# Antibody Fv edits against a Maribacter DUF7668 domain-containing protein

The antibody Fv covered a surface of the Maribacter DUF7668 domain-containing protein made of β-strands and adjoining loops, where acidic side chains surrounded exposed aromatic and aliphatic ones. All structures and binding changes were computed, and none was confirmed by measurement.

Target sequence: MIDNDMHQLAYNLNNELLDYINHRNLNKLNSNYGITSAMFEEIEEVINDVGVDLKKVGLKIKGGKLLDIWEFDELNGYGVEVDLITINGERTDLTLITELDKVGEGYKLEYRQLGVM

Starting Fv: VH: DVQLQESGPSLVKPSQTLSLTCSVTGDSVSSNSWSWIRKFPGNRLEYMGYVRVSGSTHYNPSLKSRISITRDTSKNQYYLDLNSVTTEDTATYYCANLFLNYWGQGTLVTVSA VL: DIVLTQSPATLSVTPGNSVSLSCRASQSVGDKLHWYQQKSHESPRLLIKYAKTLESGIPSRFSGSGSGTDFTLSINSVETEDFGMYFCQQKDPPNYTFGGGTKLEIK

Predicted starting complex, target first:
């Protein structure tokens, strides 16, 4: 069972990550999410392969159900899947796959994969 | 082009462990999340579980006490172990990616005395 | 857990006619409902993703509709290659489920 606080935390952090991706903020991608320039090139390639040009249009979380989140069986974190649309509202085939890992009394969002459905 | 191929025994005795291998080509097993699915006689499909890019797993609750999904990045393979099988585990087993848009060909495993 | 109920279990159709297959979810899945085709001796094949979006390479005679709990796969002018099993699948992590399937067979 996932409460509203965990949904909101996952939403806020995935939005922050997307903001850094949209603006190509390599410093914040690296410092906040461990995303190197090489990893970002892979992310960009996946985005380009589905026909999205980040230089022209950004990505955002698809509305409706905020995002898919579930607690790991070990009860030490959460899996998160976030379907993406363009900022103009156009569907993409992209799903951002992240995790909330427990760190002390809080959580840290970890980037795992940008998947294509 | 991602390709998935199941391998393993076609016959397993009750109470034994069913062990299957999925060989992945065209992608690195460490770069994706990977699933096992099975189809029972009578055409019912069951999602068994997956291993995420991080190595974390999730298992169908009905199987949680008996199932293990692991991987070996040096061989570019991932594995299913299902312990303590019964005849009700007879099925065609498929490997697939997390999004279920790439599937292996399937391998029939019969559990029989 | 979310239960997907497909109807009818078997649908007999003459090629050239159109059909609709139903999938109902026990609770809302939004648009996270996908349709798969499985022909004899083949692996499942994704047809429709997110209720309505046609997968690349799938003929345009296939279409999907619905949201929430009630979903429909439509096949306009069924061709002989279309006969086989059709499954809906919901992706509400972590517990993904399939419907029981509809067998599309020649009348």

Numbering is sequential along each chain. Residues marked heavy or light belong to the antibody, and unmarked residues to the target. Each trial was compared with the template, the best design up to that point.

## Trial 1: heavy p.Arg52Tyr

Heavy Arg52, in CDR-H2, lay against Trp70 and Phe72, hydrogen-bonded to the Thr98 backbone and paired with Glu99. Tyrosine was predicted to enhance affinity and was carried forward. It kept both aromatic neighbours, reached Ile97 and hydrogen-bonded to Glu81. A ring with a polar tip probably suited this hydrophobic patch and its acidic edge.

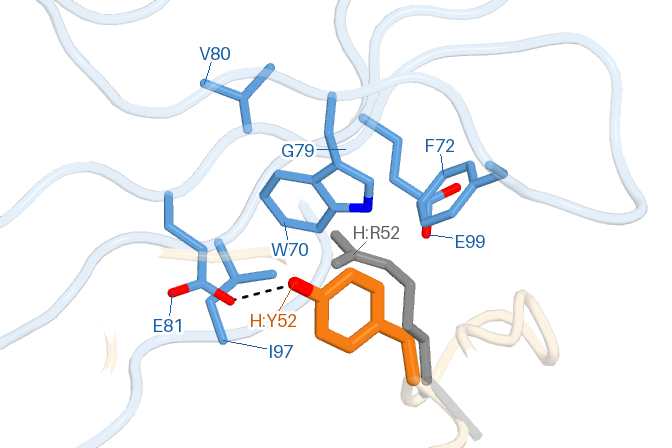
Heavy p.Arg52Tyr near Trp70, Phe72, Glu81 and Ile97, with the old side chain gray, the new one orange and target residues blue. Each close-up shows one of several predicted models, with close polar atoms joined by dashes; the discussion ignores those that don't recur across predictions.

## Trial 2: light p.Lys49Tyr + p.Pro93Ser

Light Lys49, in the framework, formed a salt bridge with Asp93 and hydrogen-bonded to the Met117 backbone. Light Pro93, in CDR-L3, touched Asp68, Trp70 and Glu81. The model suggested far lower affinity, and the template was retained. The complex could not be modelled reliably, so lost charge pairing with Asp93 remained only a possible cause.

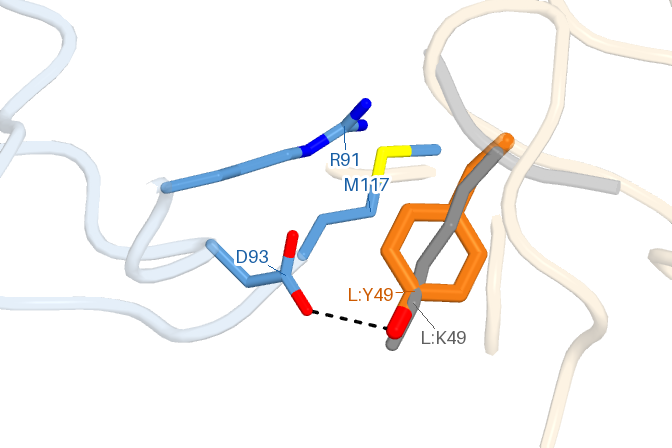
Light p.Lys49Tyr with Arg91, Asp93 and Met117.

## Trial 3: heavy p.Ser56Arg

Heavy Ser56, in CDR-H2, touched Phe72 and hydrogen-bonded to Glu99. The variant was expected to associate more readily and became the template. Arginine kept the Phe72 contact, bonded to the Asn76 backbone and formed salt bridges with Glu99 and Asp101. Reaching these carboxylates apparently outweighed repulsion from nearby Arg112.

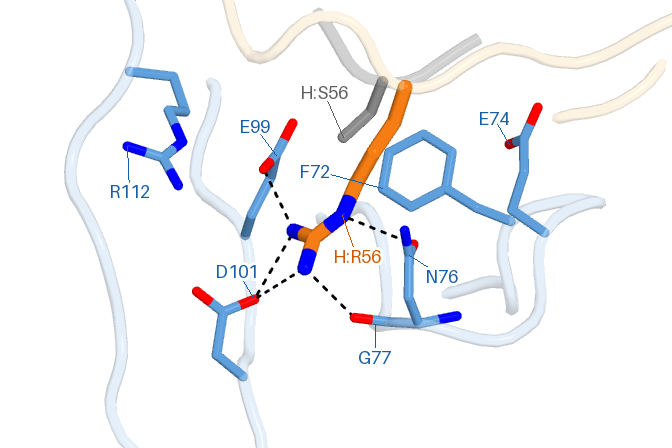
Heavy p.Ser56Arg with Phe72, Asn76, Glu99, Asp101 and Arg112.

## Trial 4: heavy p.Phe99Leu + light p.Asp92Glu

Heavy Phe99, in CDR-H3, covered Thr95, Ile97, Gly115, Val116 and Met117. Light Asp92, in CDR-L3, paired with Lys65 but sat near the like-charged Asp68. Predicted binding was severely impaired, and both edits were dropped. The smaller leucine missed Thr95 and Ile97, while glutamate lost Lys65 and stayed near Asp68. Either loss could have contributed.

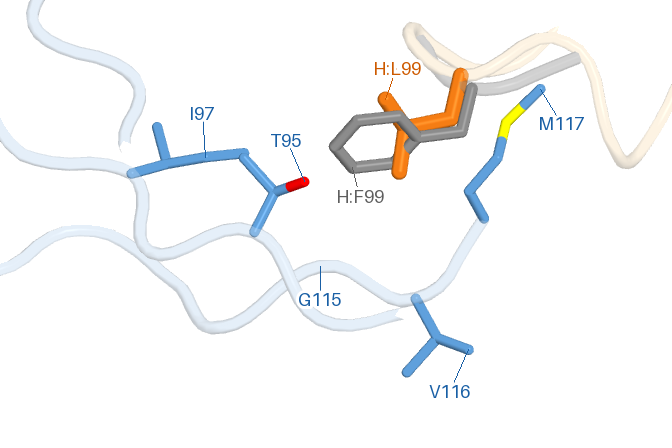
Heavy p.Phe99Leu with Thr95, Ile97, Gly115, Val116 and Met117.

## Trial 5: heavy p.Asn101Leu + light p.Pro94Gly

Heavy Asn101, in CDR-H3, grazed Val116 and Met117, and light Pro94, in CDR-L3, rested on Trp70. The pair made the Fv bind better in the model and entered the template. Leucine settled against Met117, and the glycine backbone hydrogen-bonded to Asp68, while heavy Tyr50 and heavy His58 came to lie against Trp70. Added hydrophobic contact and the amide NH that proline lacks were both plausible contributors.

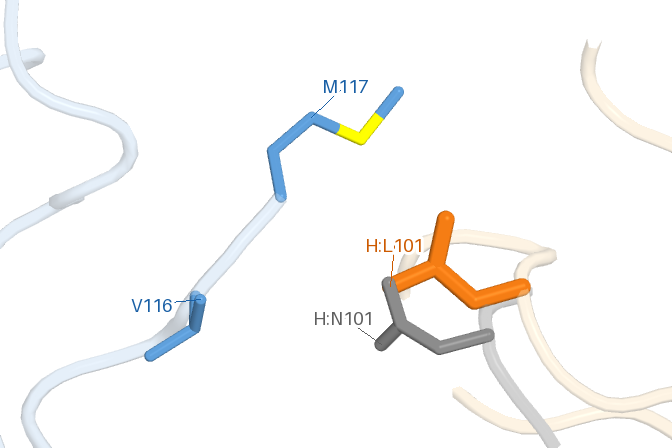
Heavy p.Asn101Leu with Val116 and Met117.

## Trial 6: heavy p.Phe99Trp + light p.Asp92Glu

Heavy Phe99 still spanned the patch from Thr95 to Met117, and light Asp92 still paired with Lys65. The edits were predicted to reduce affinity and were discarded. Tryptophan kept only Ile97 and Gly115, suggesting a poorer fit, and glutamate again lost Lys65. Because the light-chain edit also appeared in trial 4, neither trial isolated the replacement of heavy Phe99.

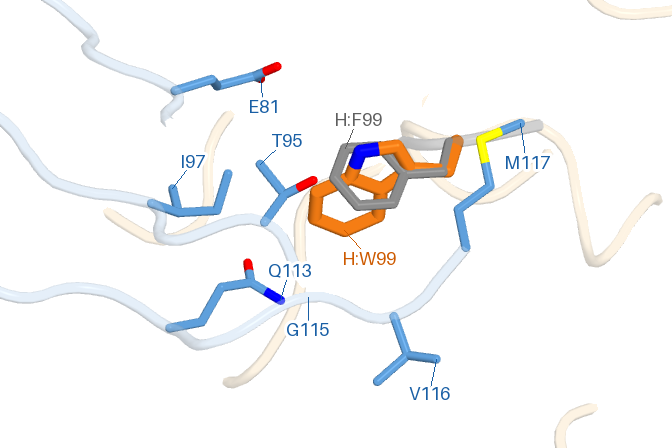
Heavy p.Phe99Trp with Thr95, Ile97, Gly115, Val116 and Met117.

## Trial 7: heavy p.Leu101Ile + light p.Lys91Thr

Heavy Leu101 touched Met117, and light Lys91, in CDR-L3, formed a salt bridge with Glu81. Modelling put affinity far below that of the template, which was kept. Isoleucine preserved the Met117 contact, but the short, neutral threonine lost Glu81, and light Gly94 released Asp68. The missing charge seemed the likelier cause, though it was not tested alone.

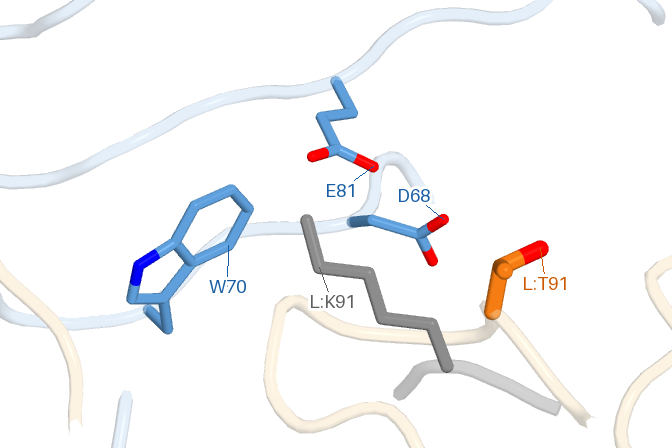
Light p.Lys91Thr with Asp68, Trp70 and Glu81.

## Trial 8: heavy p.Tyr52Asn + p.Arg56Gln

Heavy Tyr52 contacted Trp70, Phe72, Glu81, Ile97 and Glu99, while heavy Arg56 paired with Glu99 and Asp101. The variant was expected to associate much less readily and was set aside. Asparagine offered only a hydrogen bond to Glu99, and glutamine still touched Phe72 and Leu75 but made no salt bridges. Neutral amides evidently could not replace the ring and the charge together.

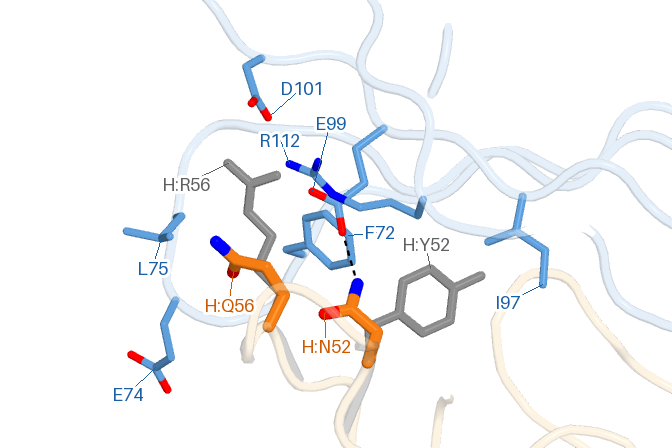
Heavy p.Tyr52Asn + p.Arg56Gln with Phe72, Leu75, Ile97, Glu99 and Asp101.

## Trial 9: light p.Asp92Asn + p.Pro93Tyr

Light Asp92 lay near both Lys65 and Asp68, and light Pro93 only brushed Asp68, Ile69 and Trp70. Predicted binding improved, and both edits were carried forward. Asparagine gave up the Lys65 salt bridge but removed a negative charge beside Asp68, to which the tyrosine backbone now hydrogen-bonded. Reduced repulsion, the new backbone donor or both may have helped.

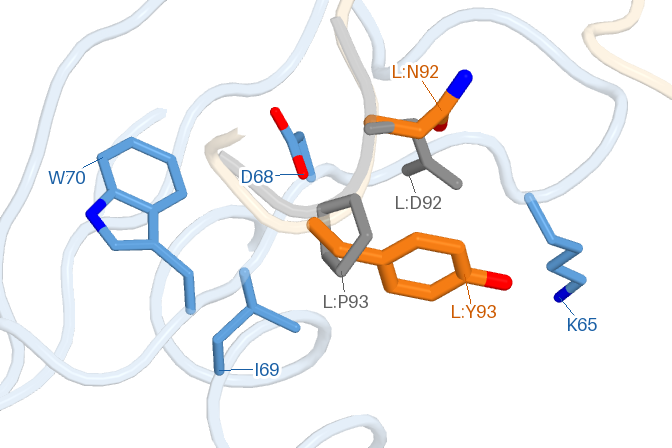
Light p.Asp92Asn + p.Pro93Tyr with Lys65, Asp68, Ile69 and Trp70.

## Trial 10: heavy p.Ser54Arg + light p.Gly94His

Heavy Ser54, in CDR-H2, hydrogen-bonded to Glu99, as the light Gly94 backbone did to Asp68. The edits made the Fv bind far worse in the model and were not kept. Arginine lost Glu99 and met the like-charged Arg112. Histidine contacted Asp68 and Trp70, but the backbone bonds to Asp68 disappeared, as did the salt bridge from light Lys91 to Glu81. Repulsion and crowding of CDR-L3 were both possible causes.

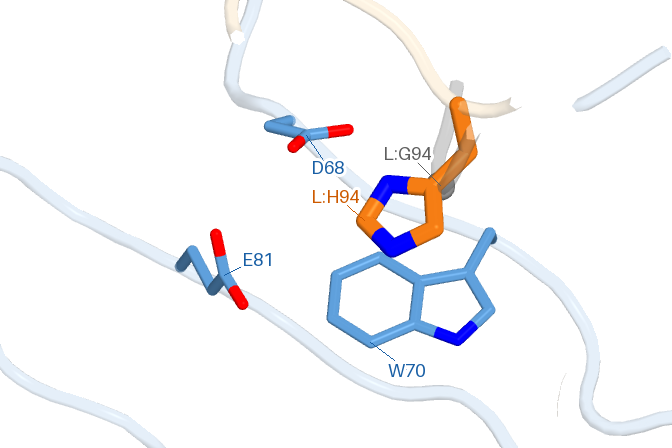
Light p.Gly94His with Asp68, Trp70 and Glu81.

## Trial 11: light p.Asn92Ser

Light Asn92 made only marginal contact with Asp68. Serine was predicted to preserve affinity, and the template stood. Its contact was equally faint, suggesting that either small, neutral side chain would serve. New salt bridges from light Lys32 to Asp83 and light Lys91 to Asp68 brought no evident gain.

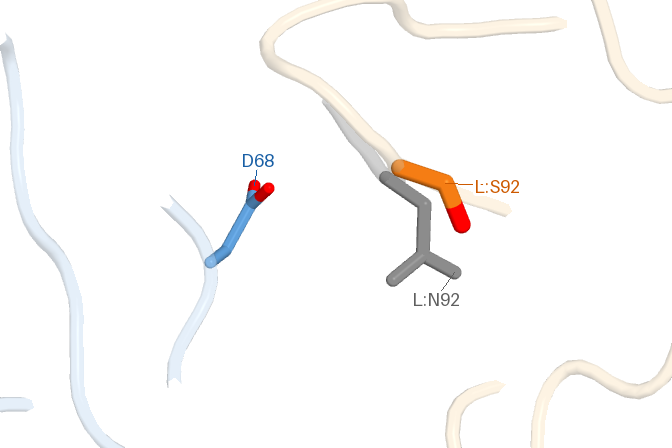
Light p.Asn92Ser with Asp68.

## Trial 12: heavy p.Thr57Lys

Heavy Thr57, in CDR-H2, bonded backbone to backbone with Asp73 and also hydrogen-bonded to Glu74. The model left affinity about where it was, so threonine remained. Lysine kept the Asp73 bond and paired with Glu74, while heavy Arg56 lost some contact with Asn76. Exchanging hydrogen bonds for a salt bridge on this loop apparently gained little.

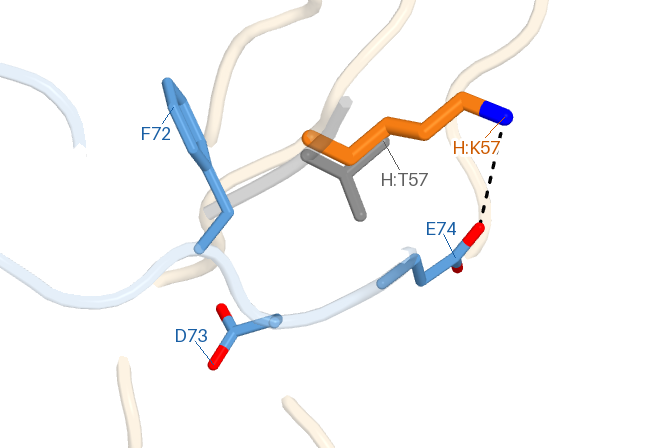
Heavy p.Thr57Lys with Phe72, Asp73 and Glu74.

## Trial 13: heavy p.Gly55Arg + light p.Tyr93Thr

Heavy Gly55, in CDR-H2, skimmed Glu74, and light Tyr93 held Asp68 through its backbone. The variant was expected to associate about as readily as the template and was not adopted. Arginine merely brushed Leu75, and threonine kept the backbone bond, suggesting that the tyrosine ring was dispensable.

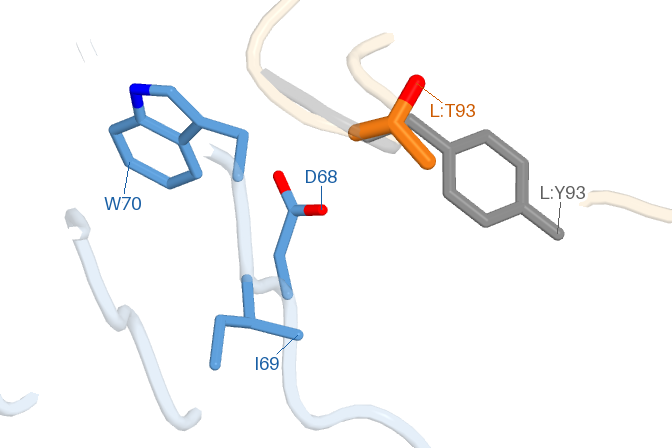
Light p.Tyr93Thr with Asp68, Ile69 and Trp70.

## Trial 14: heavy p.Tyr59Met

Heavy Tyr59, in CDR-H2, leaned on Asp73 and bonded to it through the backbone. Predicted binding was essentially unchanged, and tyrosine stayed. Methionine lost the packing but kept the hydrogen bond, so the main chain probably mattered more here.

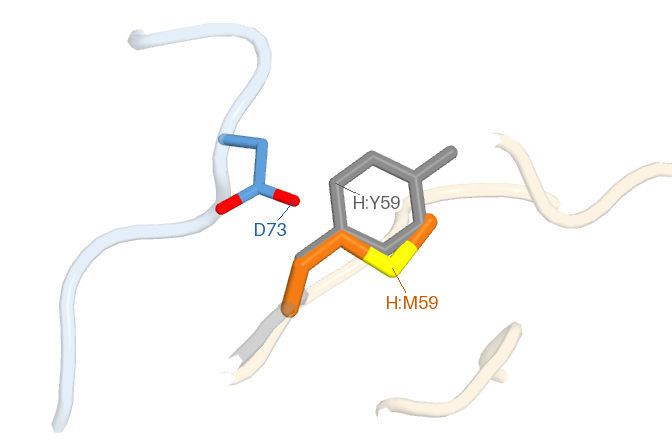
Heavy p.Tyr59Met with Asp73.

## Trial 15: heavy p.Asn32Asp + p.Leu98Tyr

Heavy Asn32, in CDR-H1, scarcely reached Gln113, and heavy Leu98, in CDR-H3, grazed Glu81 and Ile97. The edits made no clear difference to modelled binding and were left out. Aspartate hydrogen-bonded to Gln113 and tyrosine to Glu81, while heavy Arg56 and heavy Thr57 lost some loop contacts. These gains and losses may have cancelled.

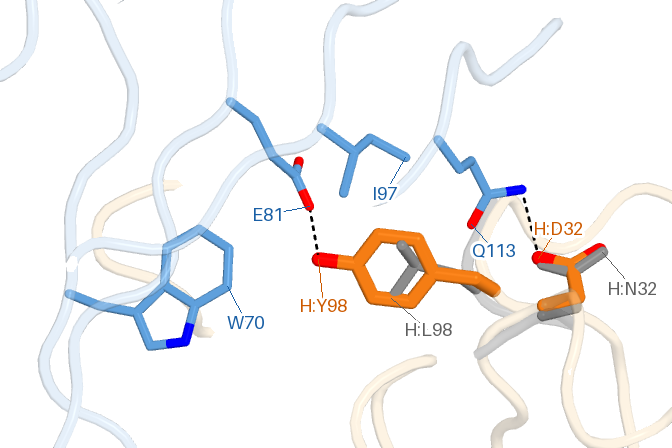
Heavy p.Asn32Asp + p.Leu98Tyr with Trp70, Glu81, Ile97 and Gln113.

## Final design

The best design, reached in trial 9, carried heavy p.Arg52Tyr + p.Ser56Arg + p.Asn101Leu and light p.Asp92Asn + p.Pro93Tyr + p.Pro94Gly. It was predicted to bind far better than the starting Fv, with a confidently modelled interface.

Final Fv: VH: DVQLQESGPSLVKPSQTLSLTCSVTGDSVSSNSWSWIRKFPGNRLEYMGYVYVSGRTHYNPSLKSRISITRDTSKNQYYLDLNSVTTEDTATYYCANLFLLYWGQGTLVTVSA VL: DIVLTQSPATLSVTPGNSVSLSCRASQSVGDKLHWYQQKSHESPRLLIKYAKTLESGIPSRFSGSGSGTDFTLSINSVETEDFGMYFCQQKNYGNYTFGGGTKLEIK

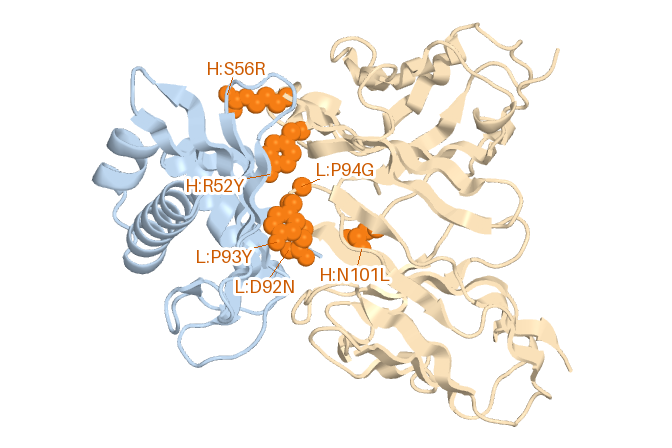
The final complex, with the target pale blue, the Fv pale orange and side chains that differ from the start as orange spheres.

## What the predictions favored

The clearest preferences, each shown by a single edit, were tyrosine at heavy 52, over Trp70, Phe72 and Ile97, and arginine at heavy 56, reaching Glu99 and Asp101. Evidence from paired edits supported phenylalanine at heavy 99 and leucine at heavy 101 against the patch around Met117, and lysines at light 49 and light 91 for Asp93 and Glu81. Near Asp68, the predictions favored a small neutral residue at light 92 and backbone donors at light 93 and light 94, with glycine at the latter. Heavy 57 and heavy 59 held Asp73 through the main chain and tolerated the substitutions tried.

The changes to avoid, all seen only in combination, were removing those lysines, resizing heavy Phe99, putting amides at heavy 52 and heavy 56, placing glutamate beside Asp68, enlarging light Gly94 and directing arginine from heavy 54 toward Arg112. Positive charge was favored where it reached well-placed carboxylates, but adding it at heavy 55 or heavy 57 brought no predicted benefit.